Changing a minibinder against an Actinomycetota alpha/beta fold hydrolase

The target was an alpha/beta fold hydrolase from an Actinomycetota bacterium, possibly a single domain of it.

Target sequence: MAELIRPSTVLPAERAINYSLEQLGMKKLWVSGWSFGSDLALKYARDKRVRGLILLSPPLRFSTEDDLAFWREDGRSITALIPEFDDYLKPDQAKQRFSQIPQIELIDIKDGKHLWVGEPFVHRVLSEIVRVVAPERLPLPHEI

Starting binder: MPSLEEFAREEAEAADEVEAAIEDPEVRRRFREMRRRAREIARRLARVLDPDIGLLFPAGDPEVPPTLPAEVFLLLPALNGG

Folding the sequences together gives this model.
Amino acid sequence: MAELIRPSTVLPAERAINYSLEQLGMKKLWVSGWSFGSDLALKYARDKRVRGLILLSPPLRFSTEDDLAFWREDGRSITALIPEFDDYLKPDQAKQRFSQIPQIELIDIKDGKHLWVGEPFVHRVLSEIVRVVAPERLPLPHEI
Amino acid sequence: MPSLEEFAREEAEAADEVEAAIEDPEVRRRFREMRRRAREIARRLARVLDPDIGLLFPAGDPEVPPTLPAEVFLLLPALNGG
């Protein structure tokens, strides 16, 4: 059986975090999970050098209550964009599941769907990410 | 130590393995499309972010078995010359 625990295949966020901080010299490292990637961010992107999380359409299918409790106690920034018409976690459900994390910013996106299909929704996603990591760059140009 | 280009290639190759392991063709196609879209979002963000801001962008599909690794996109301004 091939070794399943390799830095890039089992814990890819850890490898990417180390590369970003050690080789590229990043001073502001953020993690934004999309869909299942949100569960991965909540579980694996805990390195103290990470400034915070941005969760896009989090399904929370593989995030346990212990995973959420870690972020409650940790206190770092978490911003979650919740599409109104998500298939997995809708705004009311997200409010309930994330209620234990007092620092979380929940943003309901009217008419949004799980995969953010449509340029207006992609532009909104881009704008919210930039607001969190580099607010001085807002507003975004129409063409980016 | 890998160059940024080598790192990106290694991450893409790992994600190719995940994609190939997805048995349901519709889920596999959706995962492939998500990868393409996530990379494009990264390029668009790189045009506006300072070079010292990194954004890791893990993306996956909830219908992919939890035992498979998901792809992590490293969204760096340096990929766009920033």

Every structure here, and every gain, loss or tie, was computed rather than measured.

The first variant, p.Leu4Glu + p.Glu11Arg, was predicted to roughly preserve the starting design's affinity. In the binder's first helix, Glu4 kept the backbone hydrogen bond to target Tyr19 and also touched Leu24. Arg11 gave up a salt bridge to target Arg15 and only grazed Pro12, suggesting that this bridge was dispensable. The starting design remained the best design so far.

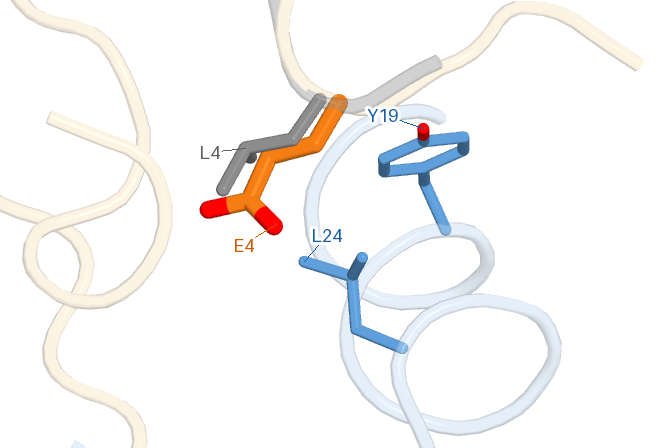
Binder p.Leu4Glu near target Tyr19 and Leu24, with the old side chain gray, the new one orange and target residues blue. Only one of the repeated predictions is pictured each time, with dashes for its possible hydrogen bonds; the discussion ignores those that don't recur across predictions.

Against the target, p.Ser3Thr + p.Pro62Val made for an essentially unchanged binder in the prediction, and was not kept. Both positions lay in binder loops. Thr3 preserved the backbone hydrogen bond to target Tyr19. Val62 still rested against target Pro59 and Tyr88, and traded a backbone hydrogen bond to Arg61 for packing against it.

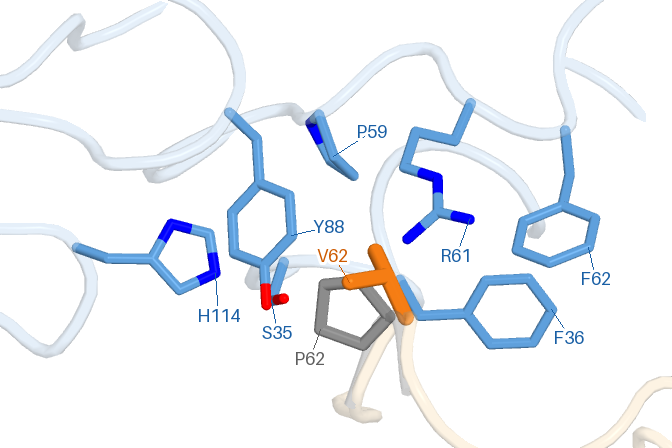
Binder p.Pro62Val among target Pro59, Arg61 and Tyr88.

For p.Leu4Tyr + p.Leu56His, the computed consequence was a loss in binding, and the pair was dropped. Tyr4 still bonded to target Tyr19 through the backbone. Leu56, on the binder's strand, had nestled among target Ala16, Ile17, Leu29 and Val31 while its backbone paired with Trp30 and Ser32. His56 held none of this and the binder moved, probably because a polar ring suited that greasy patch poorly.

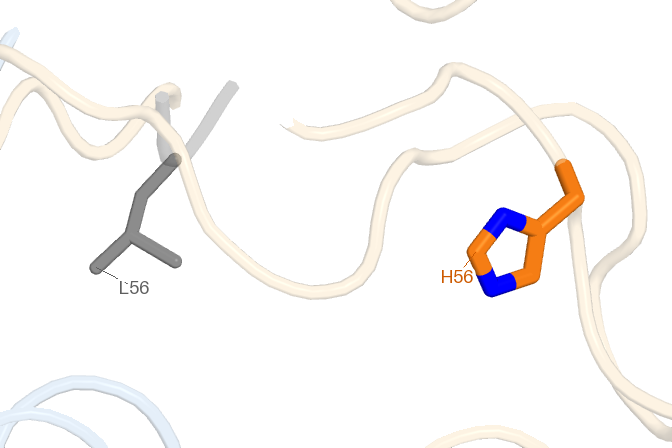
Binder p.Leu56His, with the old binder laid onto the new pose.

With p.Phe7Leu + p.Glu63Arg, the complex was expected to form far less readily, so both were discarded. In the first helix, Leu7 retained target Arg15 and Tyr19 but lost Ala16. The binder's loop residue Glu63 had made a salt bridge to target Arg61 and a hydrogen bond to Tyr88. Arg63 made neither, and the binder shifted, plausibly repelled by the like charge of Arg61.

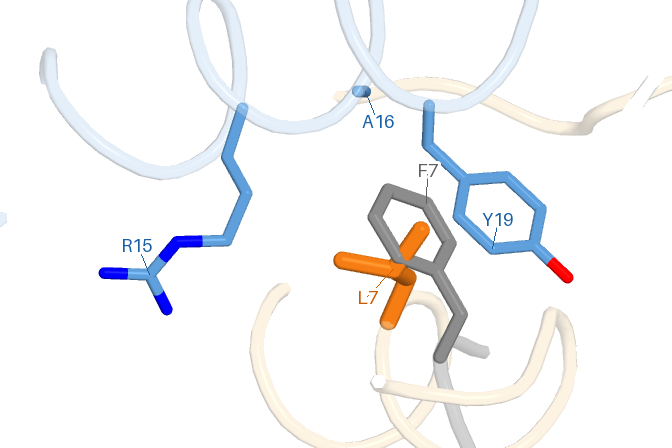
Binder p.Phe7Leu beside target Arg15, Ala16 and Tyr19.

Compared with the best design so far, p.Pro2Tyr + p.Arg37Gln was predicted to reduce affinity and was set aside. Near the binder's N-terminus, Tyr2 kept target Tyr19 and added a hydrogen bond to Arg15. In the second helix, Gln37 matched the arginine's contact with target Trp34 and its hydrogen bonds to the backbone of Leu115 and Trp116. The contacts did not explain the decline.

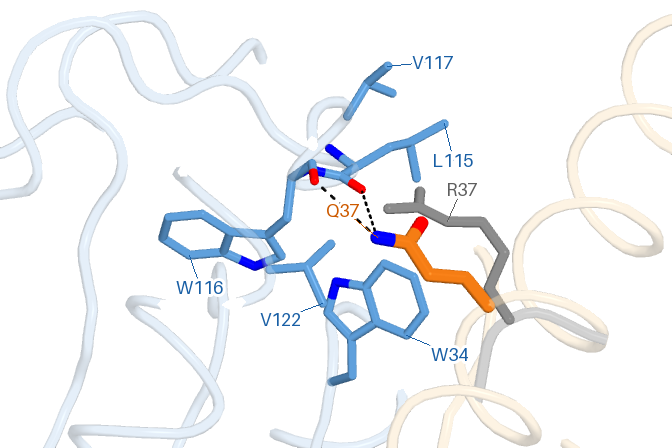
Binder p.Arg37Gln near target Trp34, Leu115 and Trp116.

The changes p.Phe57Lys + p.Pro66Ile made for a worse modelled binder and were rejected. Phe57, on the binder's strand, had lain against Ser32, Trp34 and Leu56 of the target, and the binder's loop residue Pro66 against target Phe62. Neither replacement held a contact, and the binder slid, losing some strand pairing. A charged lysine was likely a poor substitute on this largely nonpolar surface.

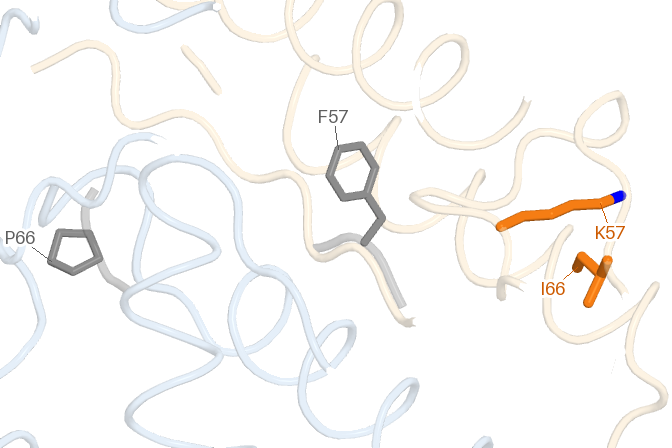
Binder p.Phe57Lys + p.Pro66Ile, with the old binder laid onto the new pose.

The predicted effect of p.Gly54Arg + p.Leu55Phe on complex formation was a loss, and neither was retained. Binder Gly54 had paired its backbone with target Lys28 and Trp30, while Leu55 touched Trp30, Val31 and Ser32. Both positions disengaged as the binder moved. The paired strands may have left too little room for larger side chains.

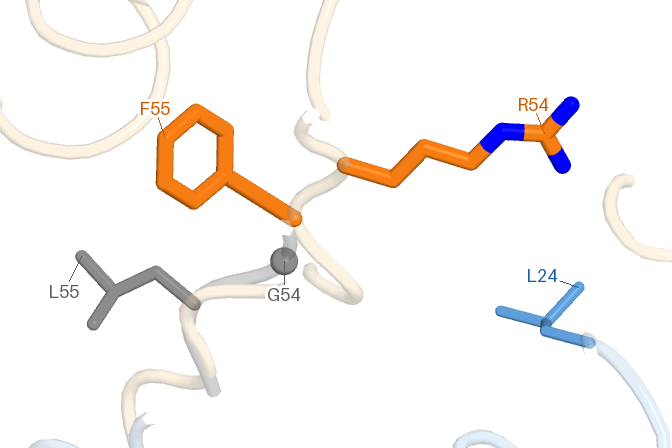
Binder p.Leu55Phe + p.Gly54Arg near target Leu24, with the old binder laid onto the new pose.

After p.Ile53Thr + p.Glu63Arg, the modelled complex formed much less readily, and the variant was abandoned. Ile53, at the start of the binder's strand, had leaned on target Lys28 and Val133. The smaller, more polar threonine lost both, Arg63 again found no partner, and the binder docked differently. This second large drop cast suspicion on Arg63, although it was never tested alone.

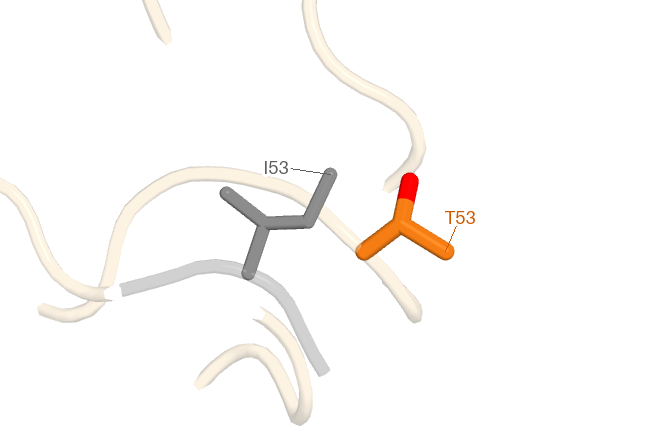
Binder p.Ile53Thr, with the old binder laid onto the new pose.

The pair p.Arg30Val + p.Ile53Leu was predicted to lower affinity and was not adopted. In the second helix, Val30 only brushed target Leu115, which the longer arginine had reached. Leu53 kept target Val133 but lost Lys28, and as the binder shifted, its Gly54 also stopped pairing with Lys28. Side-chain shape at position 53 may therefore have mattered as well as hydrophobicity.

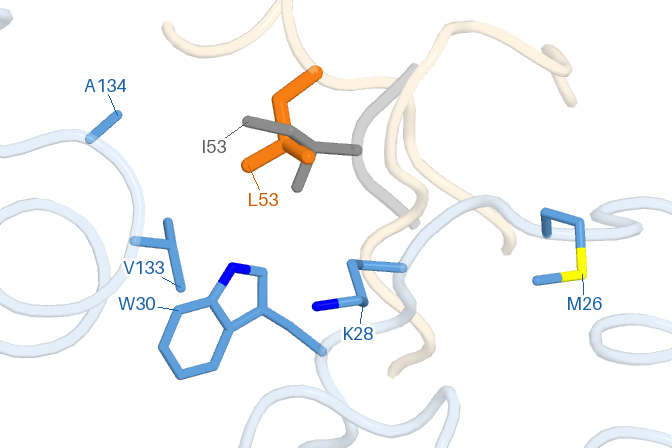
Binder p.Ile53Leu near target Lys28, Trp30 and Val133.

Introducing p.Glu11Met + p.Leu76Met made for about the same predicted binding, so the starting design stayed. Met11 exchanged the salt bridge to target Arg15 for contact with Pro12, again suggesting a tolerant position. In the third helix, Met76 lost only the leucine's faint contact with target Leu24 and Met26.

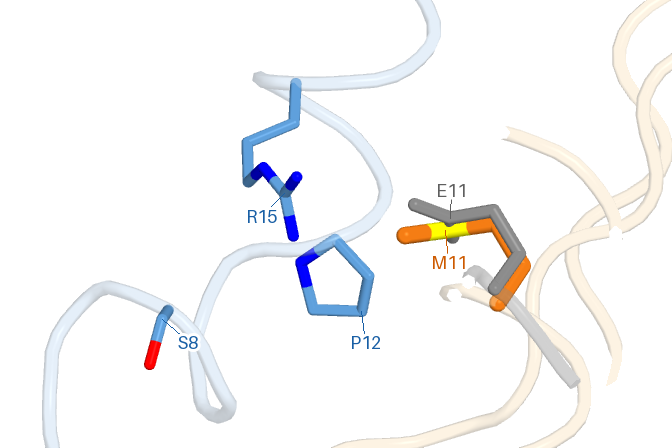
Binder p.Glu11Met near target Ser8, Pro12 and Arg15.

For p.Pro51Lys + p.Leu55Trp, the computed result was weaker binding, and the pair was discarded. The binder's loop residue Pro51 had only skimmed target Met26, so Lys51 gave up little. Trp55, however, left target Trp30, Val31 and Ser32 and merely grazed Leu24 in a different binding arrangement. Like the earlier phenylalanine, it was perhaps too bulky.

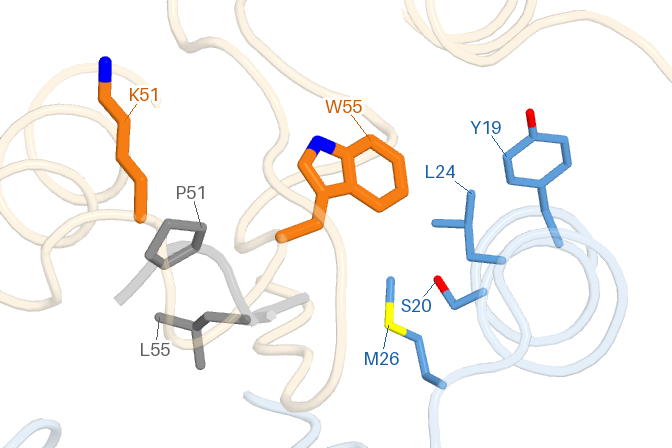
Binder p.Leu55Trp + p.Pro51Lys near target Tyr19, Ser20, Leu24 and Met26, with the old binder laid onto the new pose.

With p.Glu10Asp + p.Pro62Trp, the complex was expected to form less readily, and neither change was kept. In the first helix, the shorter Asp10 lost the salt bridge to target Arg15. Trp62 left target Pro59 and gained Ser35 and His114, but the neighbouring binder Glu63 lost its bridge to Arg61. The new contacts apparently did not repay these losses.

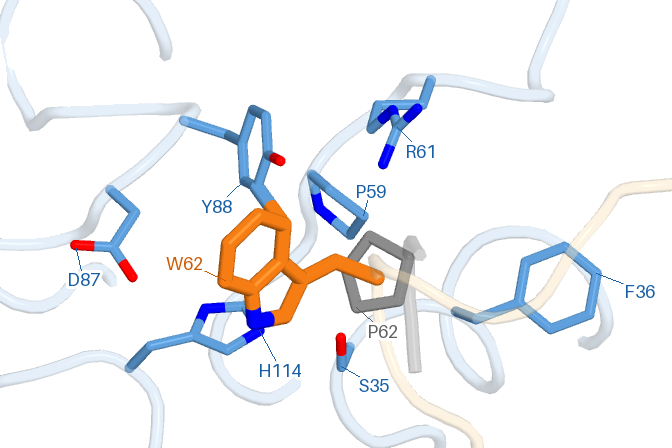
Binder p.Pro62Trp among target Ser35, Pro59, Arg61, Tyr88 and His114.

The variant p.Asp50Pro + p.Pro58Ile was predicted to enhance affinity and became the best design so far. The binder's loop residue Asp50 had bridged to target Arg137 but sat close to the like charge of Glu136. Pro50 removed that conflict and settled against Ala134 and Arg137. On the strand, Ile58 kept contact with target Gly37 and backbone pairing with Trp34, and added a backbone hydrogen bond to Ser32. Proline lacks an amide hydrogen, so replacing it probably completed the pairing, though either change could have driven the gain.

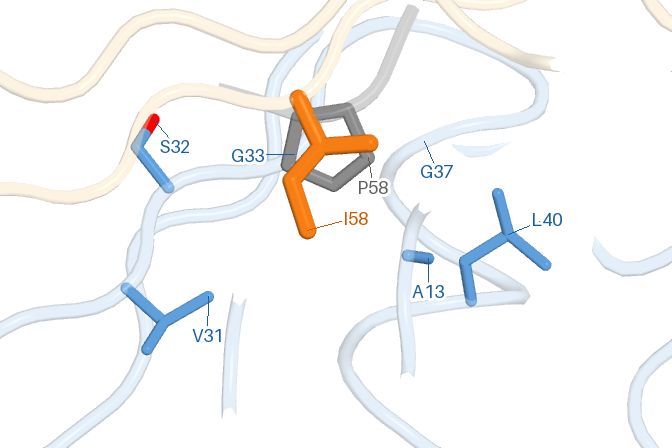
Binder p.Pro58Ile near target Val31, Ser32, Gly33 and Gly37.

Added to that design, p.Pro66Arg + p.Leu74Ala made for a better predicted binder, and both were carried forward. Neither new side chain held a contact: the loop gave up a faint touch on target Phe62, and the third helix lost Leu74's contact with target Tyr19. The binder resettled, its Asp52 pairing with the backbone of target Lys27 and its Leu4 reaching target Leu24. Any benefit thus seemed indirect.

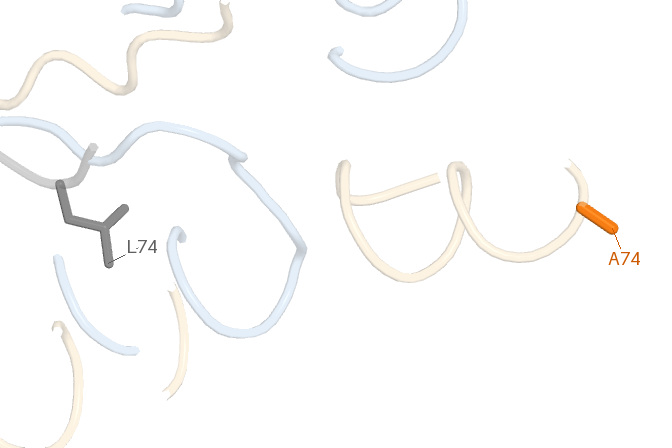
Binder p.Leu74Ala, with the old binder laid onto the new pose.

Relative to this new best, p.Ile53Val + p.Pro65Ala brought a computed loss in binding and was dropped. Val53 still touched target Lys28 and Val133, and Ala65, in the loop, still touched Phe36. Yet the binder shifted, and its Val64 and Phe73 lost target Phe36 and Phe62, respectively. Smaller side chains may have supported the interface less well.

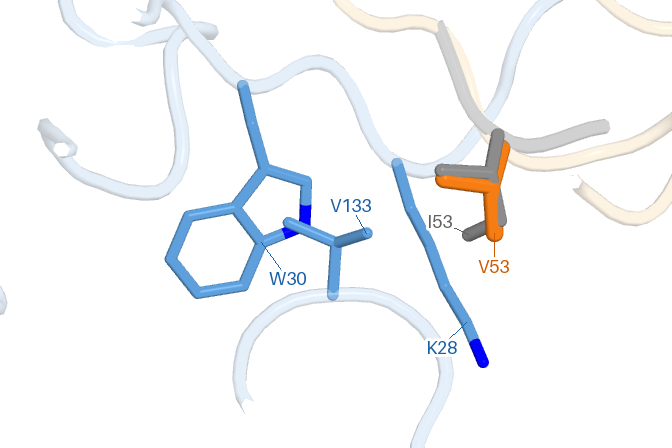
Binder p.Ile53Val beside target Lys28, Trp30 and Val133.

With p.Pro2Ile + p.Val72Asp, the complex was predicted to form less readily, and the pair was rejected. Ile2 kept the backbone hydrogen bond to target Tyr19 but lost proline's packing against it. Position 72 had no lasting target contact before or after, but aspartate may have unsettled the binder's third helix, whose Pro77 left target Tyr44 as the binder moved.

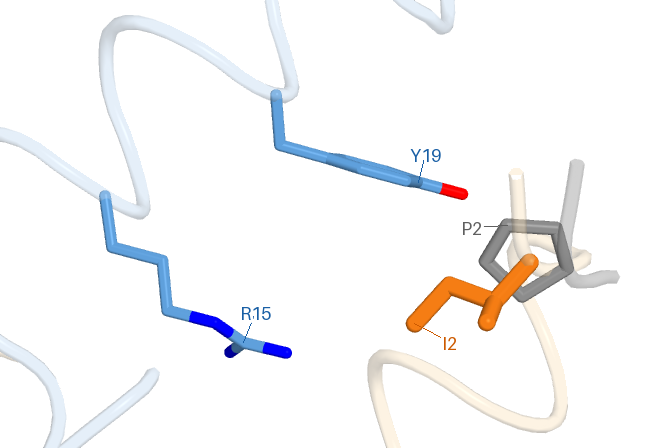
Binder p.Pro2Ile near target Arg15 and Tyr19.

The best design overall carried p.Asp50Pro + p.Pro58Ile + p.Pro66Arg + p.Leu74Ala. It was predicted to bind far better than the starting design, with a confidently modelled interface.

Final binder: MPSLEEFAREEAEAADEVEAAIEDPEVRRRFREMRRRAREIARRLARVLPPDIGLLFIAGDPEVPRTLPAEVFALLPALNGG

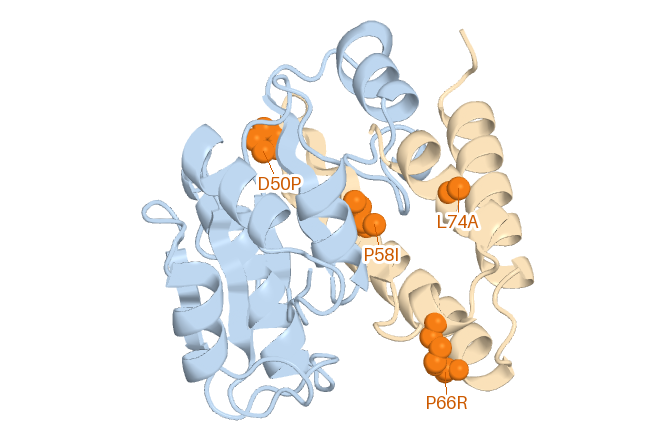
The final complex, with the target pale blue, the binder pale orange and side chains that differ from the start as orange spheres.

Since all changes came in pairs, lessons about single positions remain inferences. The predictions favored a binder strand, spanning residues 53 to 60, that paired its backbone with the target from Lys28 to Phe36. It fared best with isoleucine at 53, glycine at 54, leucines at 55 and 56, phenylalanine at 57 and isoleucine at 58, which in the final model reached target Val31, Leu40 and Ala41.

Around that strand, the predictions favored an uncharged proline at binder position 50 and glutamates at 10 and 63, facing target Arg15 and Arg61. Binder Pro2 and Phe7 against target Tyr19, Arg37 against Trp34, and Arg44 bridging to Glu119 also supported the final interface, whereas position 11 tolerated varied chemistry. The predictions argued against bulk at 54 and 55, polar or charged side chains at 56 and 57, and especially a positive charge at 63.